Researcher: A phenylalanine on a strand of the target sits between two side chains of the binder's second helix. The target is a peptidase A2 domain-containing protein from a Candidatus Pacearchaeota archaeon, with this sequence: MRIPVRVEFFAGGLRPVVTLTIRSEIPHIFGFVNAVIDTGSPTTILGAGDVQRMRISQIQMQKLTGEEKEVNLGGAQIKTRILSEANLSVGEKLNVKIPVQIPVKITKGTPPPSIIGVDFLLEGKLKFLFDPNAKEAYLETSD

The starting design is a three-helix minibinder: NDDDEDLIKYYKQFARHQIVQMGIAGARNFFRSFIKEMLKAIEDLDEEEAEEYRKLAPKVKKIFKKEIKKAKKQ

Structure prediction before any mutation:
């Protein structure tokens, strides 16, 4: 089955973008993001703008799994905490449960977008197909 | 403030995408659940943040209703 991914101008360039909902029970987090699929990222990371829009609080941040990690995004080192068990859904057809990194600080200026990394593709057993010349992209599941 | 206008635009776009993905009936049910989950998250917030959520939730609910009505006309 192929799930269409939008190819659009997003976060400063032509990018494959997917709208997904994110759900967690501990802490209670629920919202949505428009995320860039980035095979150059081993992990899935929320952008600081999406954290702000979802109203993820300091109290919720304190309930996240222990260690802060640093991640390099676009040449900047960003501290994150791990939401250890997040459900990421694309429409009704795809649901993937993975850890998600949450940035701990709100940056000034234009925050980076949320990133869907290789961990999402591995856990969902997905192929990612991207033809920027045709402005086409898909997530492909096994039958 | 200006962030509220951006947030409203964001929720309009989200609603449109969900209606396309789920259809009108599916999206209506999903939007109801969405509001419940949004308000449930208040339990993990301080009082100032919780109050912002309480103000936001009816605005989002209104947006969802408007987008459902628009989709019915099409």
């Amino acid at each position: 089955m192929r799930i269409p991914v939008r190819v659009e101008f997003f976060a400063g360039g032509l990018r494959p973008v997917v709208t997904l909902t994110i759900r967690s029970e501990i802490p209670h987090i629920f919202g949505f993001v428009n995320a860039v699929i980035d095979t150059g990222s081993p992990t899935t990371i929320l952008g600081a703008g999406d954290v702000q829009r979802m109203r993820i609080s300091q109290i919720q941040m304190q309930k996240l799994t222990g260690e802060e990690k640093e991640v390099n995004l676009g040449g900047a080192q960003i501290k994150t905490r791990i939401l250890s068990e997040a459900n990421l859904s694309v429409g009704e057809k795809l649901n993937v449960k993975i850890p998600v990194q949450i940035p701990v600080k709100i940056t000034k200026g234009t925050p980076p977008p949320s990133i869907i990394g290789v961990d999402f593709l591995l856990e969902g057993k997905l192929k990612f197909l991207f033809d920027p010349n045709a402005k086409e992209a898909y997530l492909e599941t096994s039958d | 403030n200006d962030d509220d206008e951006d947030l409203i635009k964001y929720y309009k776009q989200f609603a449109r995408h969900q209606i396309v993905q789920m259809g009108i009936a599916g999206a209506r049910n999903f939007f109801r659940s969405f509001i419940k989950e949004m308000l449930k998250a208040i339990e993990d917030l301080d009082e100032e943040e919780a109050e912002e959520y309480r103000k936001l939730a009816p605005k989002v609910k209104k947006i969802f209703k408007k987008e459902i009505k628009k989709a019915k006309k099409q």

How do they meet?

Modeller: All structures and outcomes here are computed predictions, not measurements. That phenylalanine is the target's Phe30, flanked by the binder's Phe34 and Glu37. Helix 2 also reaches the target's His28 loop, while helix 1 lies against its Phe32 and Arg53, and helix 3 approaches its Arg55.

Researcher: What does K40R do in helix 2?

Modeller: It ranks about the same and is not kept. Lys40 rests against the target's His28, whereas arginine finds no lasting partner. A hydrogen bond from the binder's His17 to the target's Thr19 also goes, so neither contact seems essential.

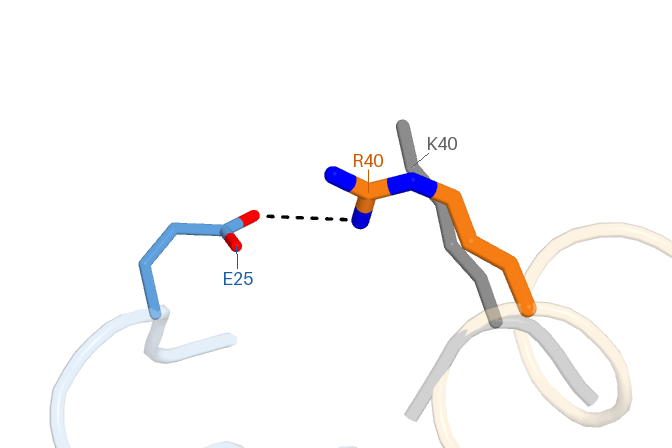
K40R near the target's Glu25, with the old binder laid onto the new pose, the old side chain gray, the new one orange and target residues blue. These views use one predicted model apiece and draw its polar contacts as dashes; the discussion ignores those that don't recur across predictions.

Researcher: And L7F, in helix 1?

Modeller: It is predicted to be tolerated, without gain, so leucine stays. Leu7 packs against the target's Arg53, which the bulkier ring only grazes.

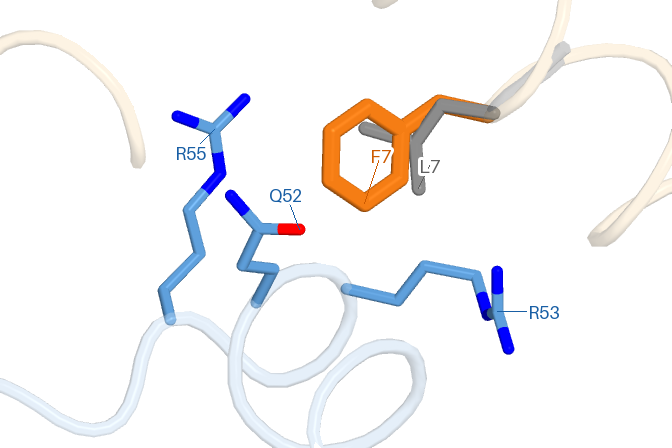
L7F with the target's Gln52, Arg53 and Arg55.

Researcher: What about Y10F, further along that helix?

Modeller: That is predicted to impair binding and is dropped. Tyr10 lies against the target's Phe32 and Arg53, but with phenylalanine the binder cannot be placed reliably. Only a hydroxyl is removed, which suggests that a polar tip matters beside the arginine.

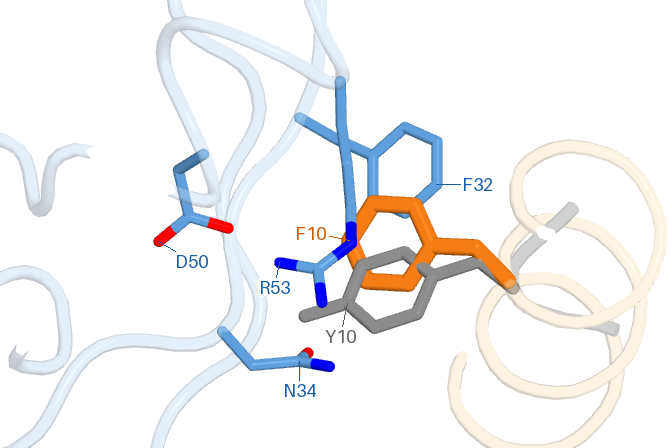
Y10F with the target's Phe32, Asn34, Asp50 and Arg53.

Researcher: How does A41V fare in helix 2?

Modeller: It ranks far better and becomes the best design so far. Ala41 only brushes the target's His28 and Gln60, while valine settles onto its Ile29 and Phe30. The binder's Phe34 also gains the target's Thr21. The branched side chain probably covers a hydrophobic patch that alanine is too short to reach.

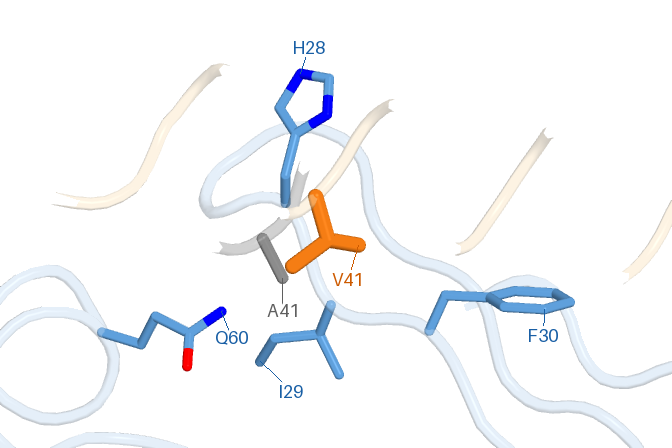
A41V with the target's His28, Ile29, Phe30 and Gln60.

Researcher: What if E43K is added, in the same helix?

Modeller: The edit is predicted to improve binding and is carried forward. Glu43 has no stable partner, but lysine lies against the target's His28. The binder's Asp44 and Leu56 also pick up the target's Pro27 and Arg55, respectively. Lysine's long chain may help seat the helix against the histidine's loop.

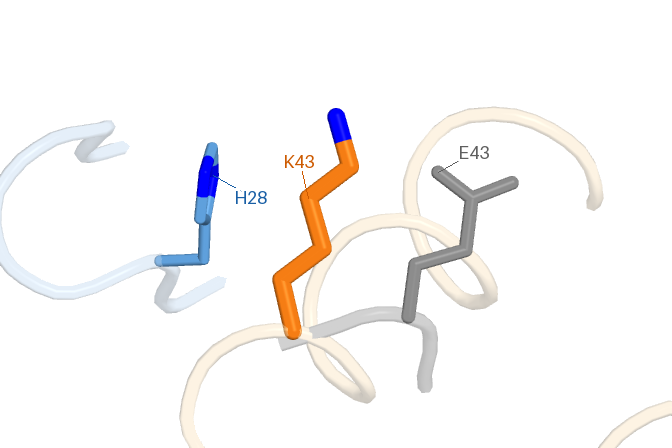
E43K with the target's His28.

Researcher: Back in helix 1, what comes of Y11A?

Modeller: It ranks worse, so tyrosine stays. Alanine still touches the target's Phe32, but presumably covers less of it than a ring does. The binder's Leu7 also loses the target's Arg53, and new polar contacts, including a salt bridge from the binder's Asp6 to that arginine, do not compensate.

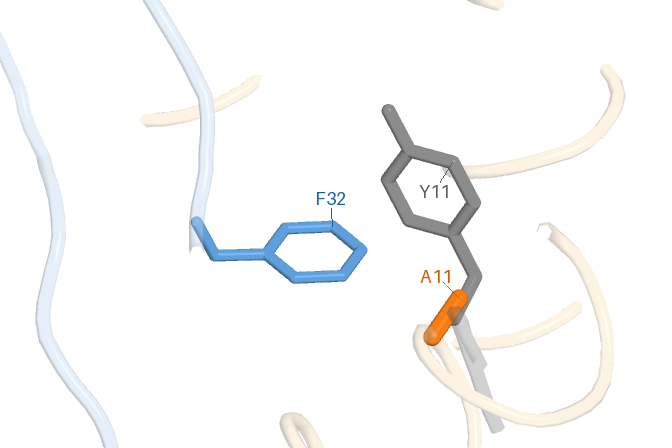
Y11A with the target's Phe32.

Researcher: And Q21Y, also in helix 1?

Modeller: The ranking hardly moves, and the edit is left out. Gln21 skims the target's Val90 and Gly91, while tyrosine packs against both and reaches its Ile3, Pro4 and Lys93. The contacts do not explain why this broader footprint earns nothing.

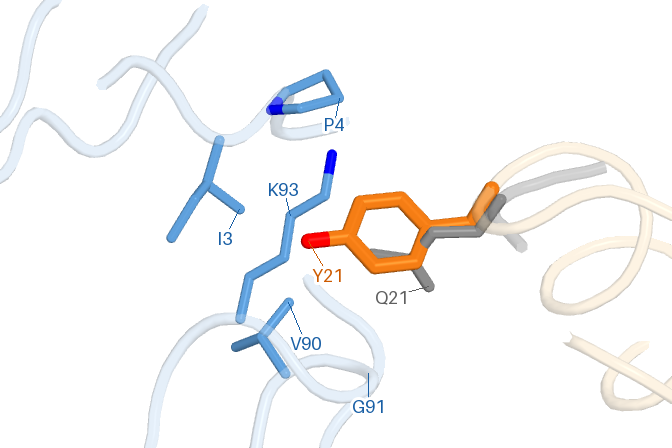
Q21Y with the target's Ile3, Pro4, Val90, Gly91 and Lys93.

Researcher: What happens with L56Q in helix 3?

Modeller: It is predicted to be damaging and is discarded. Leu56 leans on the target's Arg55, which glutamine scarcely reaches. The binder's Leu7 and Met38 also lose the target's Arg53 and Phe30, respectively. Arginine has a hydrocarbon stem, which leucine likely suits better than an amide does.

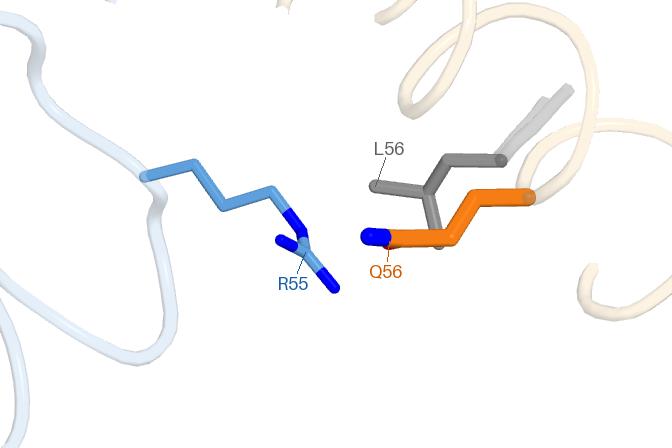
L56Q with the target's Arg55.

Researcher: How about D44P, at the end of helix 2?

Modeller: This design ranks worse than the best design so far and is set aside. Asp44 packs against the target's Pro27 and His28, hydrogen-bonds to the His28 backbone and forms a salt bridge with Lys63. Proline keeps only the His28 packing, and the binder's Lys43 loses that histidine. Losing the carboxylate probably matters, though proline may also distort the helix.

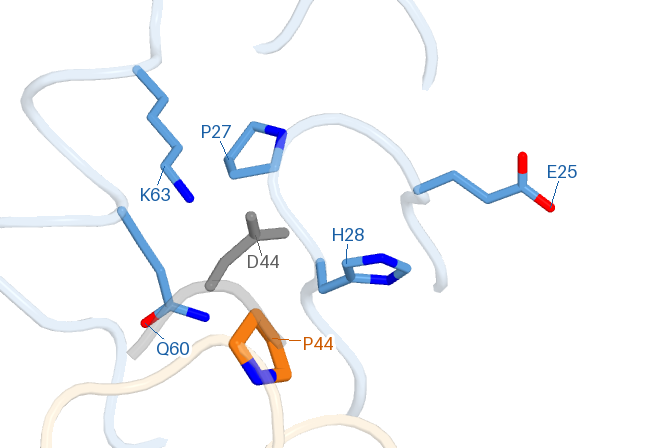
D44P with the target's Pro27, His28, Gln60 and Lys63.

Researcher: And M38F, in the middle of that helix?

Modeller: Binding is predicted to be impaired, so methionine remains. Met38 packs against the target's Phe30, but the new ring makes only glancing contact. A flexible chain may fit here where a rigid ring cannot.

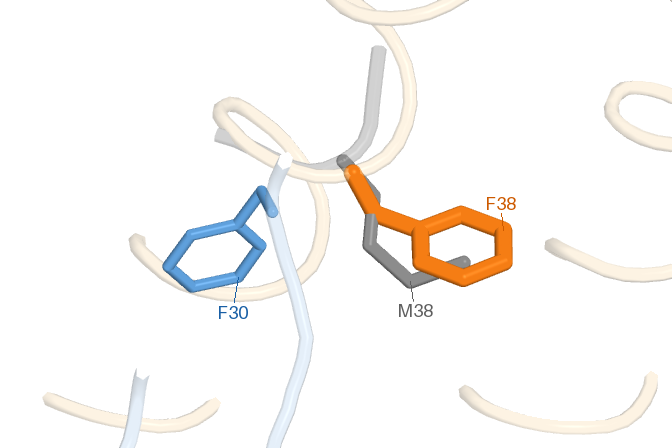
M38F with the target's Phe30.

Researcher: What does the pair L7V+V41A do?

Modeller: It ranks far worse, and neither edit is kept. Leu7 meets the target's Arg53, and Val41 its Ile29 and Phe30; with both shortened, no reliable arrangement emerges. Given the earlier gain from A41V, reversing it likely contributes, but the share of L7V is unknown.

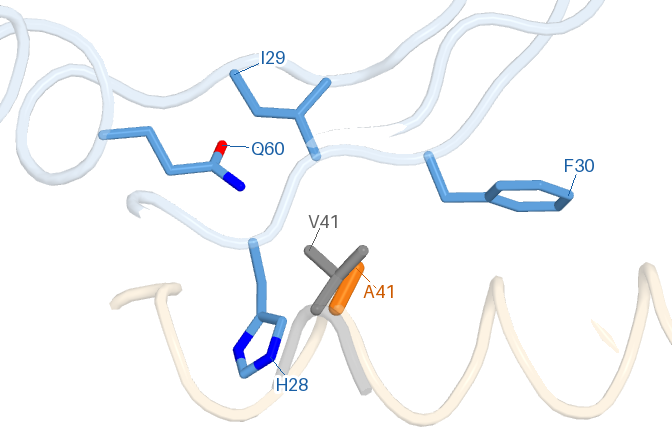
V41A with the target's His28, Ile29, Phe30 and Gln60.

Researcher: What about Y11H in helix 1?

Modeller: Histidine is predicted to be tolerated, with no advantage, so it is not adopted. Like tyrosine, it packs against the target's Phe32. Taken with the alanine result, this suggests that a ring is useful here and need not be tyrosine's.

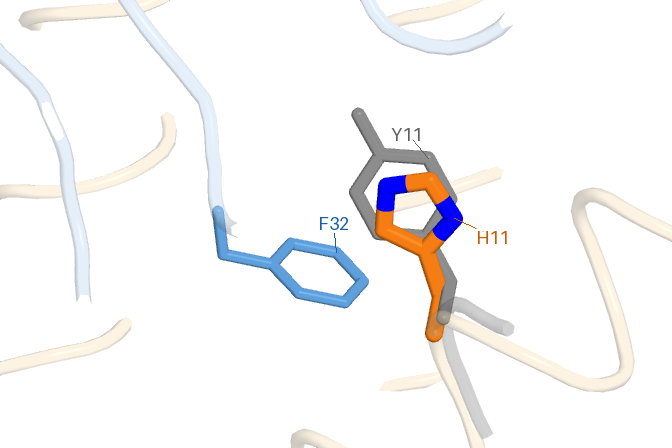
Y11H with the target's Phe32.

Researcher: And the charge reversal E49R in helix 3?

Modeller: It is predicted to impair binding and is not retained. Glu49 just grazes the target's Ser57, while arginine packs against both Ser57 and Arg55. However, the binder's Val41 shifts from the target's Ile29 and Phe30 to His28, which the binder's Lys43 loses. The new contacts seem to come at the expense of helix 2's fit, and positive charge beside Arg55 may add to the cost.

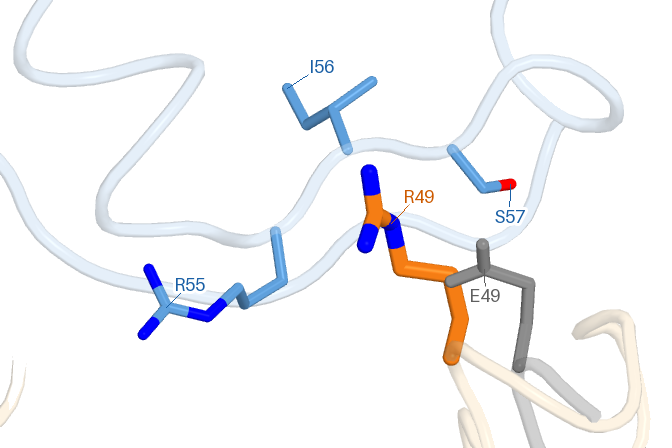
E49R with the target's Arg55, Ile56 and Ser57.

Researcher: How does Y10Q+E37N fare, in helices 1 and 2?

Modeller: The pair ranks better, and both edits enter the best design so far. Tyr10 by now hydrogen-bonds to the target's Arg53; glutamine keeps that bond and the packing there but gives up Phe32. Asn37 touches the target's Phe30, as glutamate does. Neither edit can be credited alone, though the result fits the idea that position 10 needs a polar tip more than a ring.

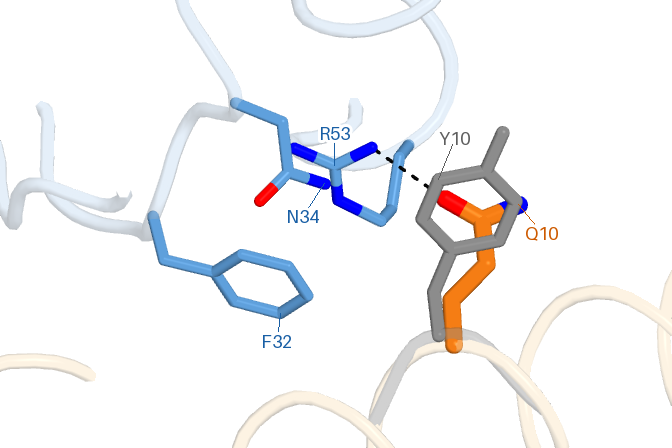
Y10Q with the target's Phe32, Asn34 and Arg53.

Researcher: What about N37I+Y53W, in helices 2 and 3?

Modeller: Together they are predicted to be damaging, and both are dropped. Ile37 keeps the target's Phe30 and adds Arg23, and Trp53 packs against its Phe30 and Arg55, which tyrosine only brushes. But the binder's Phe34 loses the target's Gly31 and Phe32, and its Val41 loses Ile29. Extra bulk around the target's Phe30 may displace helix 2, though either edit could be responsible.

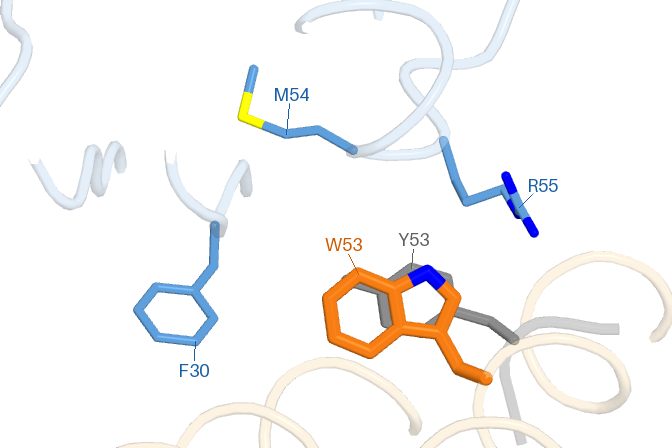
Y53W with the target's Phe30, Met54 and Arg55.

Researcher: And D2M, in the loop at the binder's N-terminus?

Modeller: It is predicted to be advantageous and is kept. Asp2 makes no persistent contact, whereas methionine packs against the target's Arg53, which the binder's Tyr11 now reaches too. A flexible nonpolar chain plausibly suits the arginine's stem.

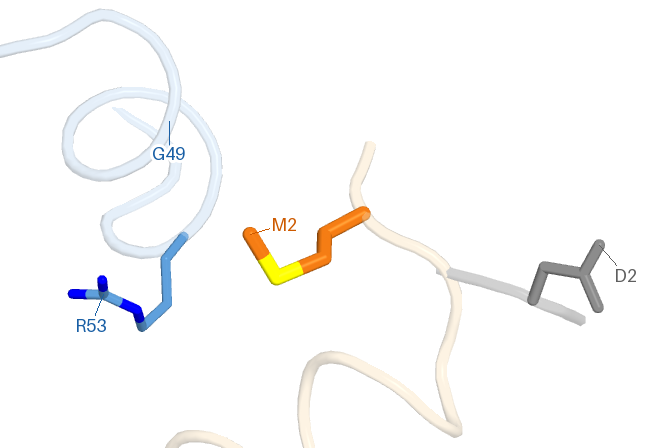
D2M with the target's Gly49 and Arg53, the old binder laid onto the new pose.

Researcher: Which design is best overall?

Modeller: The one carrying D2M+Y10Q+E37N+A41V+E43K, which ranks far better than the start and has a confidently predicted interface: NMDDEDLIKQYKQFARHQIVQMGIAGARNFFRSFIKNMLKVIKDLDEEEAEEYRKLAPKVKKIFKKEIKKAKKQ

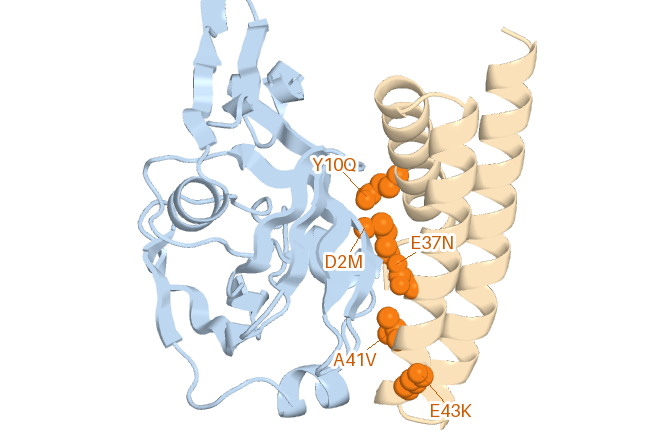
The final complex, with the target pale blue, the binder pale orange and side chains that differ from the start as orange spheres.

Researcher: So what does this target want from a binder?

Modeller: The predictions favor closely fitted hydrophobic packing on the target's strand from Ile29 to Phe32, supplied by the binder's Val41, Met38 and Phe34, with Phe14 and a ring at position 11 against the target's Phe32. At the target's His28 loop, they favor lysine at binder position 43 and aspartate at 44, which also pairs with the target's Lys63. The target's arginines appear to suit nonpolar neighbors, the binder's Met2 at Arg53 and Leu56 at Arg55, along with a hydrogen-bonding side chain at binder position 10 for Arg53.

They disfavor alanine at binder positions 11 and 41, phenylalanine at 10 and 38, proline at 44, arginine at 49 and glutamine at 56. Added contacts alone are no guide, especially when they pull helix 2 off the target's strand.